# Editing a minibinder against a carboxymuconolactone decarboxylase-like domain-containing protein

Target sequence: MQTRMNYYQVHPTVYKQMMQLETFIKEQGLDPVLYELIKIRASQINGCAFCLDMHTRDLRKMGESEERIALLSVWRETPYYTEAEKAVLHLTEVVTQVAQHGVPQDVYDRVLQYFSEKEYMDIIMAINIINSWNRIAISTGMFPGCKG

Starting minibinder, 72 residues: MDPRYGFSSAREIRRMIEATQADVAEAEAYRRFYGPGNESINLALKKARARLARLQKAHVIREREERERGLQ

A model of the two together, with the target as the first chain:
Amino acid sequence: MQTRMNYYQVHPTVYKQMMQLETFIKEQGLDPVLYELIKIRASQINGCAFCLDMHTRDLRKMGESEERIALLSVWRETPYYTEAEKAVLHLTEVVTQVAQHGVPQDVYDRVLQYFSEKEYMDIIMAINIINSWNRIAISTGMFPGCKG
Amino acid sequence: MDPRYGFSSAREIRRMIEATQADVAEAEAYRRFYGPGNESINLALKKARARLARLQKAHVIREREERERGLQ
């Protein structure tokens, strides 16, 4: 099984720009566990197997329980996430599918109960970054374990 | 200062403390209902308590800074 294109070999500057965004978001102090939850949820919605495999492994290495990893796709139906985490997961879903309904006011208001306006923008950028990675991976045919 | 809160006012941090206190109370209720052996509920409670502790620490620092600027 091969990728459609090895974008890193074809255009390594793309990777460089994406890594600058990763550095930016890390410098904002976003909770690393919360970031992995965002990345996994967006990857589930977009169907990005490469990103999903990577970030579920990363979350597991952080010591998260198997239930918090395995049940993330149905987070609403579990007591396994904090209300702050649930607010962000809901935002992740609506922003990933932003063309369907925008970002409803109640979703925005819920996040502001737990996070500042500055943190809201950090979360938006985190969602944008993983969606961009998902699009790169899917459009170039990346799969778990591929070299590029 | 925890970089997560480096741009938050003391008032913003206090709001987040209040919301997180409610979150901790809800998680404690789940733990009472499901018992102390559920790893996933215990982890969720641990994370809510850790967030509360971080916010409380940031609030003390930010409140002092704002008071010192107001005295100048």
């Amino acid at each position: 099984m091969q990728t459609r294109m090895n974008y890193y070999q074809v255009h390594p500057t793309v990777y460089k720009q994406m890594m600058q965004l990763e550095t930016f978001i890390k410098e904002q102090g976003l909770d690393p566990v919360l970031y992995e939850l965002i990345k996994i949820r967006a990857s589930q919605i977009n169907g990005c197997a490469f990103c999903l495999d990577m970030h579920t492994r990363d979350l597991r290495k952080m010591g998260e329980s198997e239930e918090r990893i395995a049940l993330l796709s149905v987070w609403r139906e579990t007591p396994y996430y904090t209300e702050a985490e649930k607010a962000v997961l809901h935002l992740t879903e609506v922003v990933t599918q932003v063309a369907q309904h925008g970002v409803p006011q109640d979703v925005y208001d819920r996040v502001l109960q737990y996070f500042s306006e500055k943190e809201y923008m950090d979360i938006i950028m985190a969602i944008n970054i993983i969606n961009s990675w998902n699009r790169i991976a899917i459009s170039t045919g990346m799969f778990p374990g591929c070299k590029g | 200062m925890d970089p997560r809160y480096g741009f938050s006012s003391a008032r913003e941090i206090r709001r987040m403390i209040e919301a997180t206190q409610a979150d901790v109370a809800e998680a404690e209720a789940y733990r009472r209902f499901y018992g102390p052996g559920n790893e996933s509920i215990n982890l969720a409670l641990k994370k809510a308590r850790a967030r509360l502790a971080r916010l409380q620490k940031a609030h003390v620092i930010r409140e002092r800074e704002e008071r010192e600027r107001g005295l100048q």

The binder's first helix lies against two stretches of the target, Pro79 to Glu83 and Gln113 to Phe115. Its second helix covers the target's Glu64 to Arg68 and Tyr80, while its N-terminal loop reaches the target's Gly29 and Glu119.

All structures and binding effects here are model predictions, not experimental findings. Each variant is compared with the parent sequence, the best design up to that point.

## R15K

R15K leaves predicted affinity far below that of the parent sequence. The binder's Arg15, in the first helix, only grazes the target's Leu112 and Gln113. Lysine keeps the charge but offers fewer hydrogen-bond donors, which may matter, although the variant has no reliable pose to inspect.

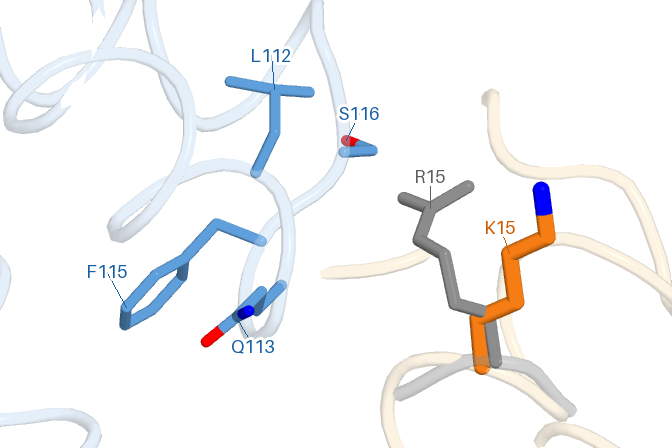
R15K overlaid on the earlier pose, with the old side chain gray, the new one orange, and target residues Leu112, Gln113, Phe115 and Ser116 blue. Throughout, dashed lines are the polar contacts of just the one model drawn; the text goes by what most predictions agree on, which may be fewer bonds.

## E12Q

Carrying E12Q, the binder is predicted to underperform the parent sequence badly. The edit neutralizes the binder's Glu12, a first-helix residue that brushes the target's Glu117. That faint contact does not explain why the model can no longer place the binder confidently.

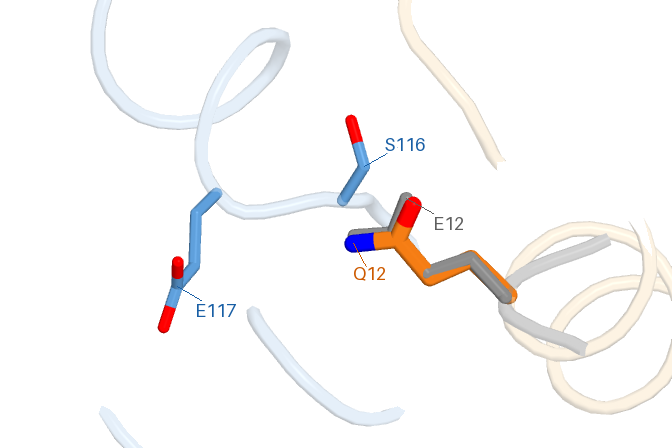
E12Q overlaid on the earlier pose, near target Ser116 and Glu117.

## M16L

Next comes M16L, which diminishes modelled binding. The binder's Met16 rests against the target's Tyr114 and Phe115, whereas the leucine variant's position is uncertain. A shorter, branched side chain may fit these rings less well than flexible methionine.

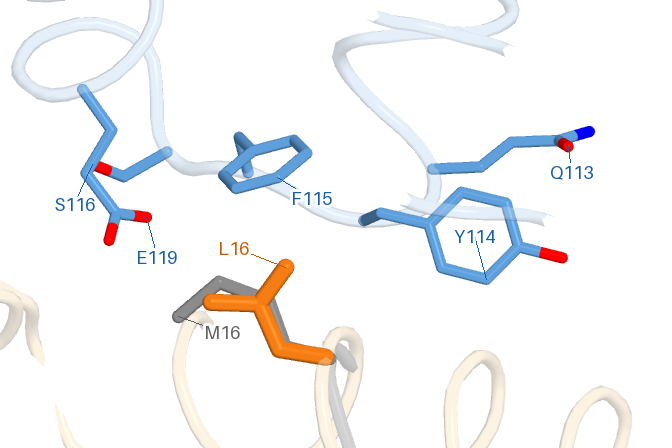
M16L overlaid on the earlier pose, near target Tyr114 and Phe115.

## Y5L

With Y5L in place, predicted binding falls steeply. The binder's Tyr5, in the N-terminal loop, lies against the target's Glu119. No dependable pose emerges with leucine, hinting that hydrophobicity alone cannot replace the ring.

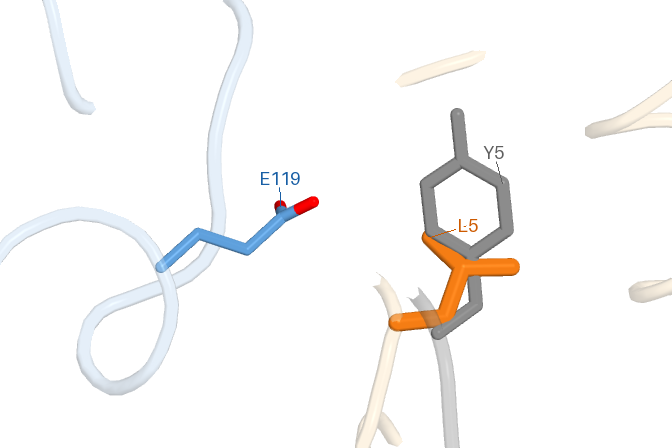
Y5L overlaid on the earlier pose, near target Glu119.

## R4Y

In the same loop, R4Y greatly decreases computed affinity. The binder's Arg4 contacts the target's Gly29, but the tyrosine variant cannot be placed reliably. The acidic target residues nearby, Asp31 and Glu119, plausibly favor a positive side chain.

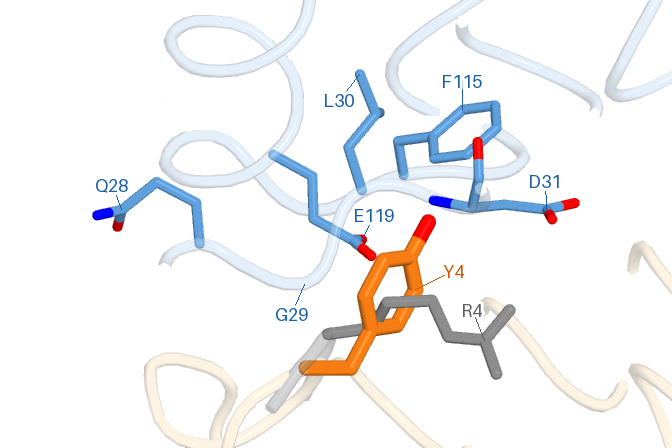
R4Y overlaid on the earlier pose, near target Gly29, Asp31 and Glu119.

## Y5D

Y5D is likely a major setback, again with an unresolved pose. Aspartate would put a negative charge beside the target's Glu119. Since neutral leucine also fares badly, losing the tyrosine is the simpler shared explanation.

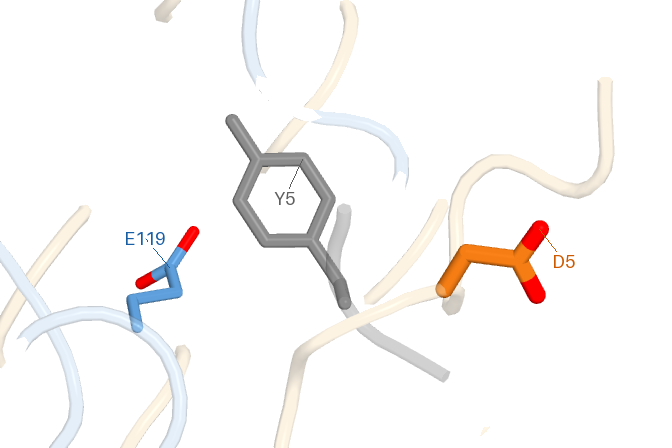
Y5D overlaid on the earlier pose, near target Glu119.

## A44S

A44S lifts predicted affinity above that of the parent sequence. The binder's Ala44, in the second helix, skims the target's Tyr80 and Thr82, and serine extends this light contact to Pro79 and Tyr81. A small hydroxyl may suit the loop's polar backbone, though no hydrogen bond appears at this stage. The edit is carried forward.

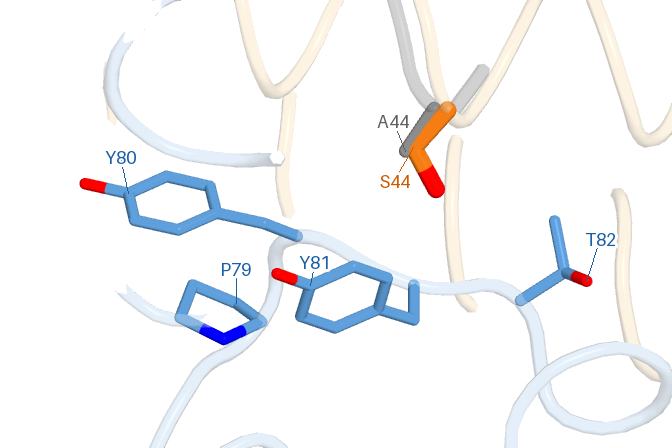
A44S beside target Pro79, Tyr80, Tyr81 and Thr82.

## L43D

Given L43D, the binder is expected to underperform the parent sequence. Its Leu43 nestles against the target's Glu64, Ser65 and Arg68, while aspartate yields no trustworthy pose. Lost nonpolar surface and repulsion from Glu64 probably outweigh any attraction to Arg68.

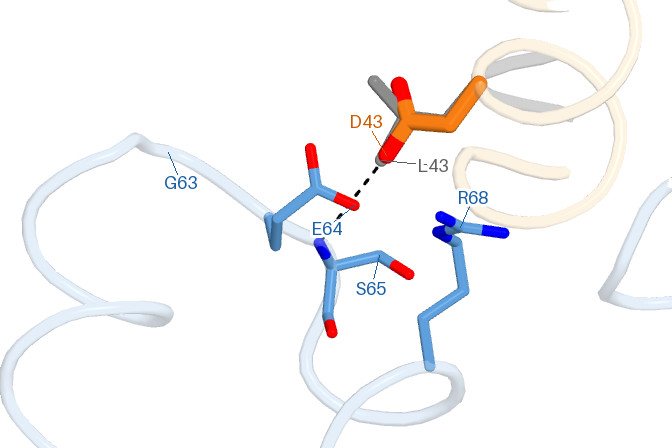
L43D beside target Glu64, Ser65 and Arg68.

## A48G

Here the edit is A48G, and it sharply diminishes modelled binding. The binder's Ala48 hardly reaches the target's Thr82, yet the pose becomes uncertain without it. Glycine tends to destabilize helices, so the cost may lie in the binder's second helix itself.

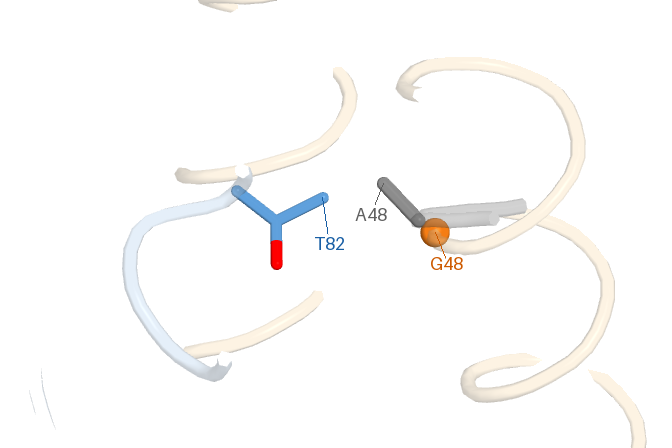
A48G beside target Thr82.

## I41V

With I41V, predicted binding drops. The binder's Ile41 meets the target's Pro79 and Tyr80, but valine, one carbon smaller, keeps only Tyr80. Elsewhere, the binder's Arg4 and Asp23 lose hydrogen bonds to the backbone of target Gly29 and Ala84, respectively. Binder Ala19 also leaves target Gln113, and Asp23 sits close to the like-charged target Glu83. A small packing gap seems to unsettle the wider interface.

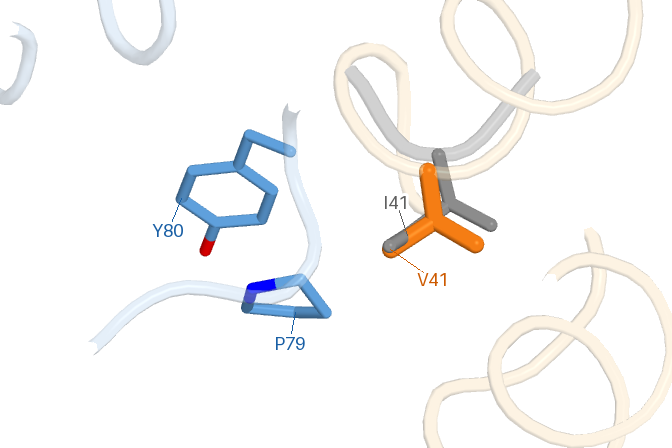
I41V beside target Pro79 and Tyr80.

## E39R

In the second helix, E39R increases computed affinity. The binder's Glu39 leans on the target's Ser65, whereas arginine hydrogen-bonds to the backbone of target Gly63. Its long reach and positive charge likely suit this loop, which also carries Glu64. Although binder Arg4 loses its packing against target Gly29, the edit joins A44S in the parent sequence.

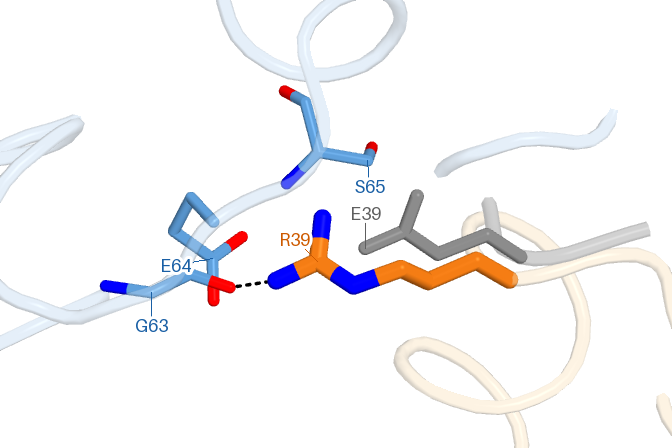
E39R beside target Gly63, Glu64 and Ser65.

## Y34V

Y34V is likely a large step backward. The binder's Tyr34, in the first helix, lies against the target's Pro79, and the valine variant has no convincing pose. Aromatic rings stack well on proline, and valine is probably too short to substitute.

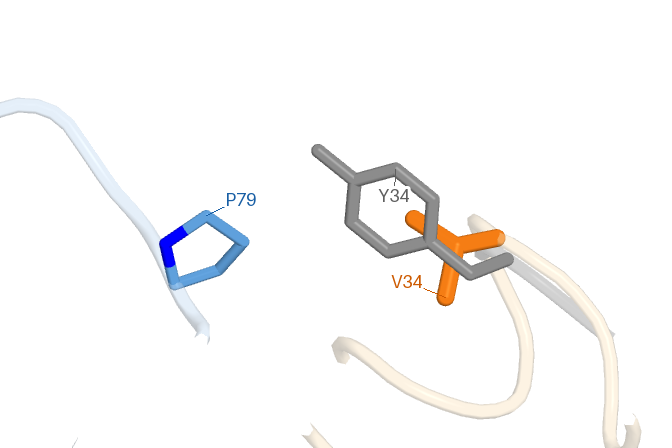
Y34V overlaid on the earlier pose, near target Pro79.

## M16V

M16V puts predicted affinity far below that of the parent sequence. The binder's Met16 now spans the target's Tyr114, Phe115 and Ser116, but valine reaches only Tyr114. The pose shifts, and binder Arg4 loses its hydrogen bonds to target Gly29 and Ser116 and its contact with Glu119. Together with M16L, this suggests a need for a long, unbranched side chain.

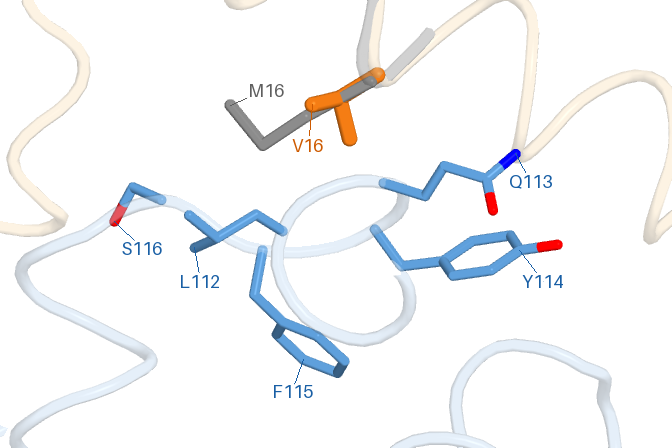
M16V beside target Tyr114, Phe115 and Ser116.

## K47Y

Bearing K47Y, the binder is predicted to outperform the parent sequence by a wide margin. Its Lys47, in the second helix, forms a salt bridge with the target's Glu64 but presses against the like-charged Arg68. Tyrosine hydrogen-bonds to Glu64, keeps the Arg68 contact and also reaches target Val33. The gain probably comes from relieving repulsion while covering nonpolar surface. Elsewhere, binder Ser40 gains contact with target Arg68, and binder Ala19 parts from target Gln113. The edit is carried forward.

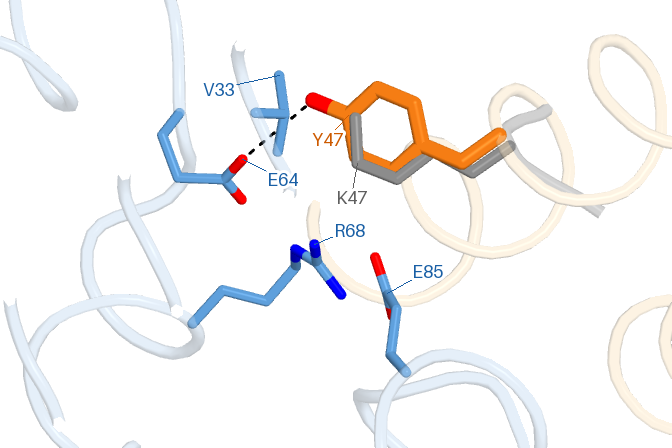
K47Y beside target Val33, Glu64 and Arg68.

## R39H

R39H revisits position 39 and diminishes modelled binding. The binder's Arg39 hydrogen-bonds to the backbone of target Gly63 and rests on Ser65, while histidine merely brushes Gly63. Binder Ser40 also loses contact with target Arg68. Like the original glutamate, histidine appears to lack arginine's reach and dependable positive charge.

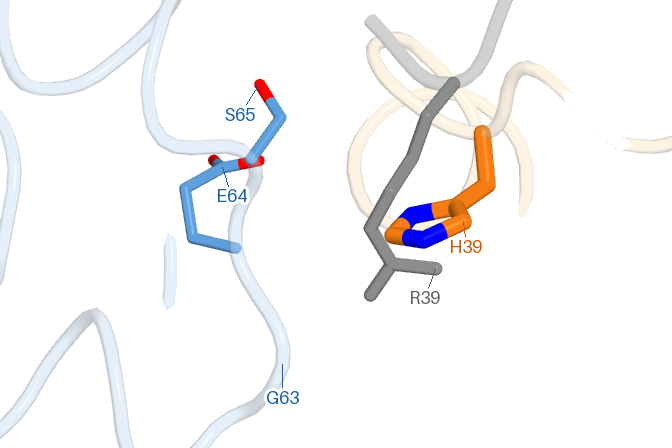
R39H beside target Gly63, Glu64 and Ser65.

## S8H

With S8H in place, predicted binding falls sharply. The binder's Ser8, in the N-terminal loop, scarcely meets the target's Ser116. Histidine packs against Ser116 and Glu117 and hydrogen-bonds to the Glu117 backbone. These added contacts do not explain the loss, so a fuller interface is not necessarily a better one.

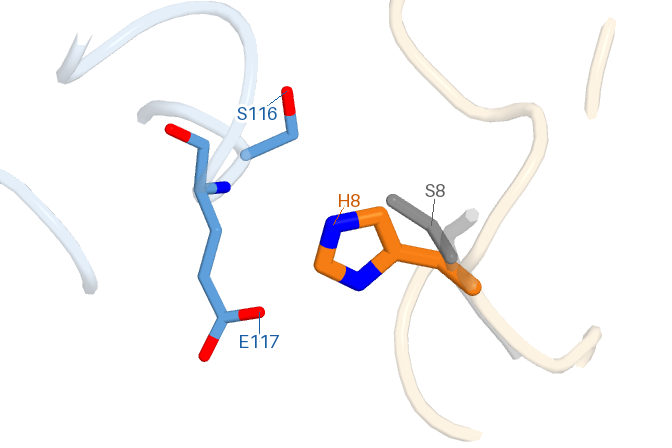
S8H beside target Ser116 and Glu117.

## The resulting design

The best design combines A44S, E39R and K47Y, all in the second helix. It is predicted to bind far better than the starting minibinder, with a confidently modelled interface.

Final sequence: MDPRYGFSSAREIRRMIEATQADVAEAEAYRRFYGPGNRSINLSLKYARARLARLQKAHVIREREERERGLQ

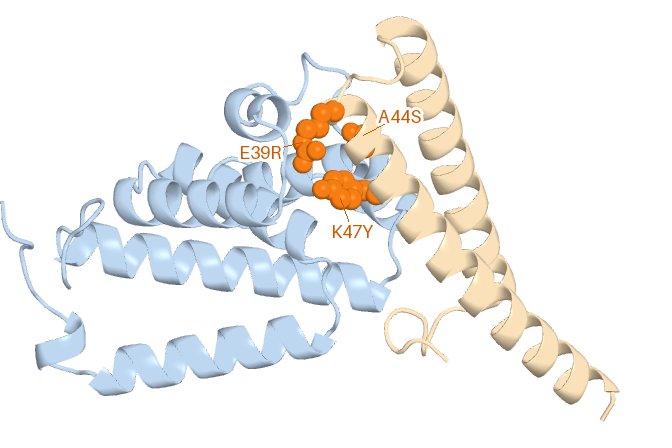
The whole final complex, with the target pale blue, the binder pale orange and side chains that differ from the start as orange spheres.

## What this target wants from a binder

Around the target's Gly63 to Arg68, the predictions favor a long, positive donor at binder position 39, nonpolar leucine at 43, and tyrosine at 47 to span the oppositely charged Glu64 and Arg68. At 44 they favor serine, which in the final model hydrogen-bonds to target Arg68 and the Tyr80 backbone.

Elsewhere they favor keeping the binder's Tyr34 and Ile41 against target Pro79, and its flexible Met16 against target Tyr114 and Phe115. The binder's Arg4 and Tyr5 appear to anchor the N-terminal loop near target Glu119. Its Arg15, which ends up hydrogen-bonded to the backbone of target Leu112, also seems worth keeping.

The predictions disfavor shortening the packing side chains, or putting aspartate at binder position 5 or 43 or glycine at 48. They also warn against treating lightly contacting positions, such as binder Ser8 and Glu12, as free to change.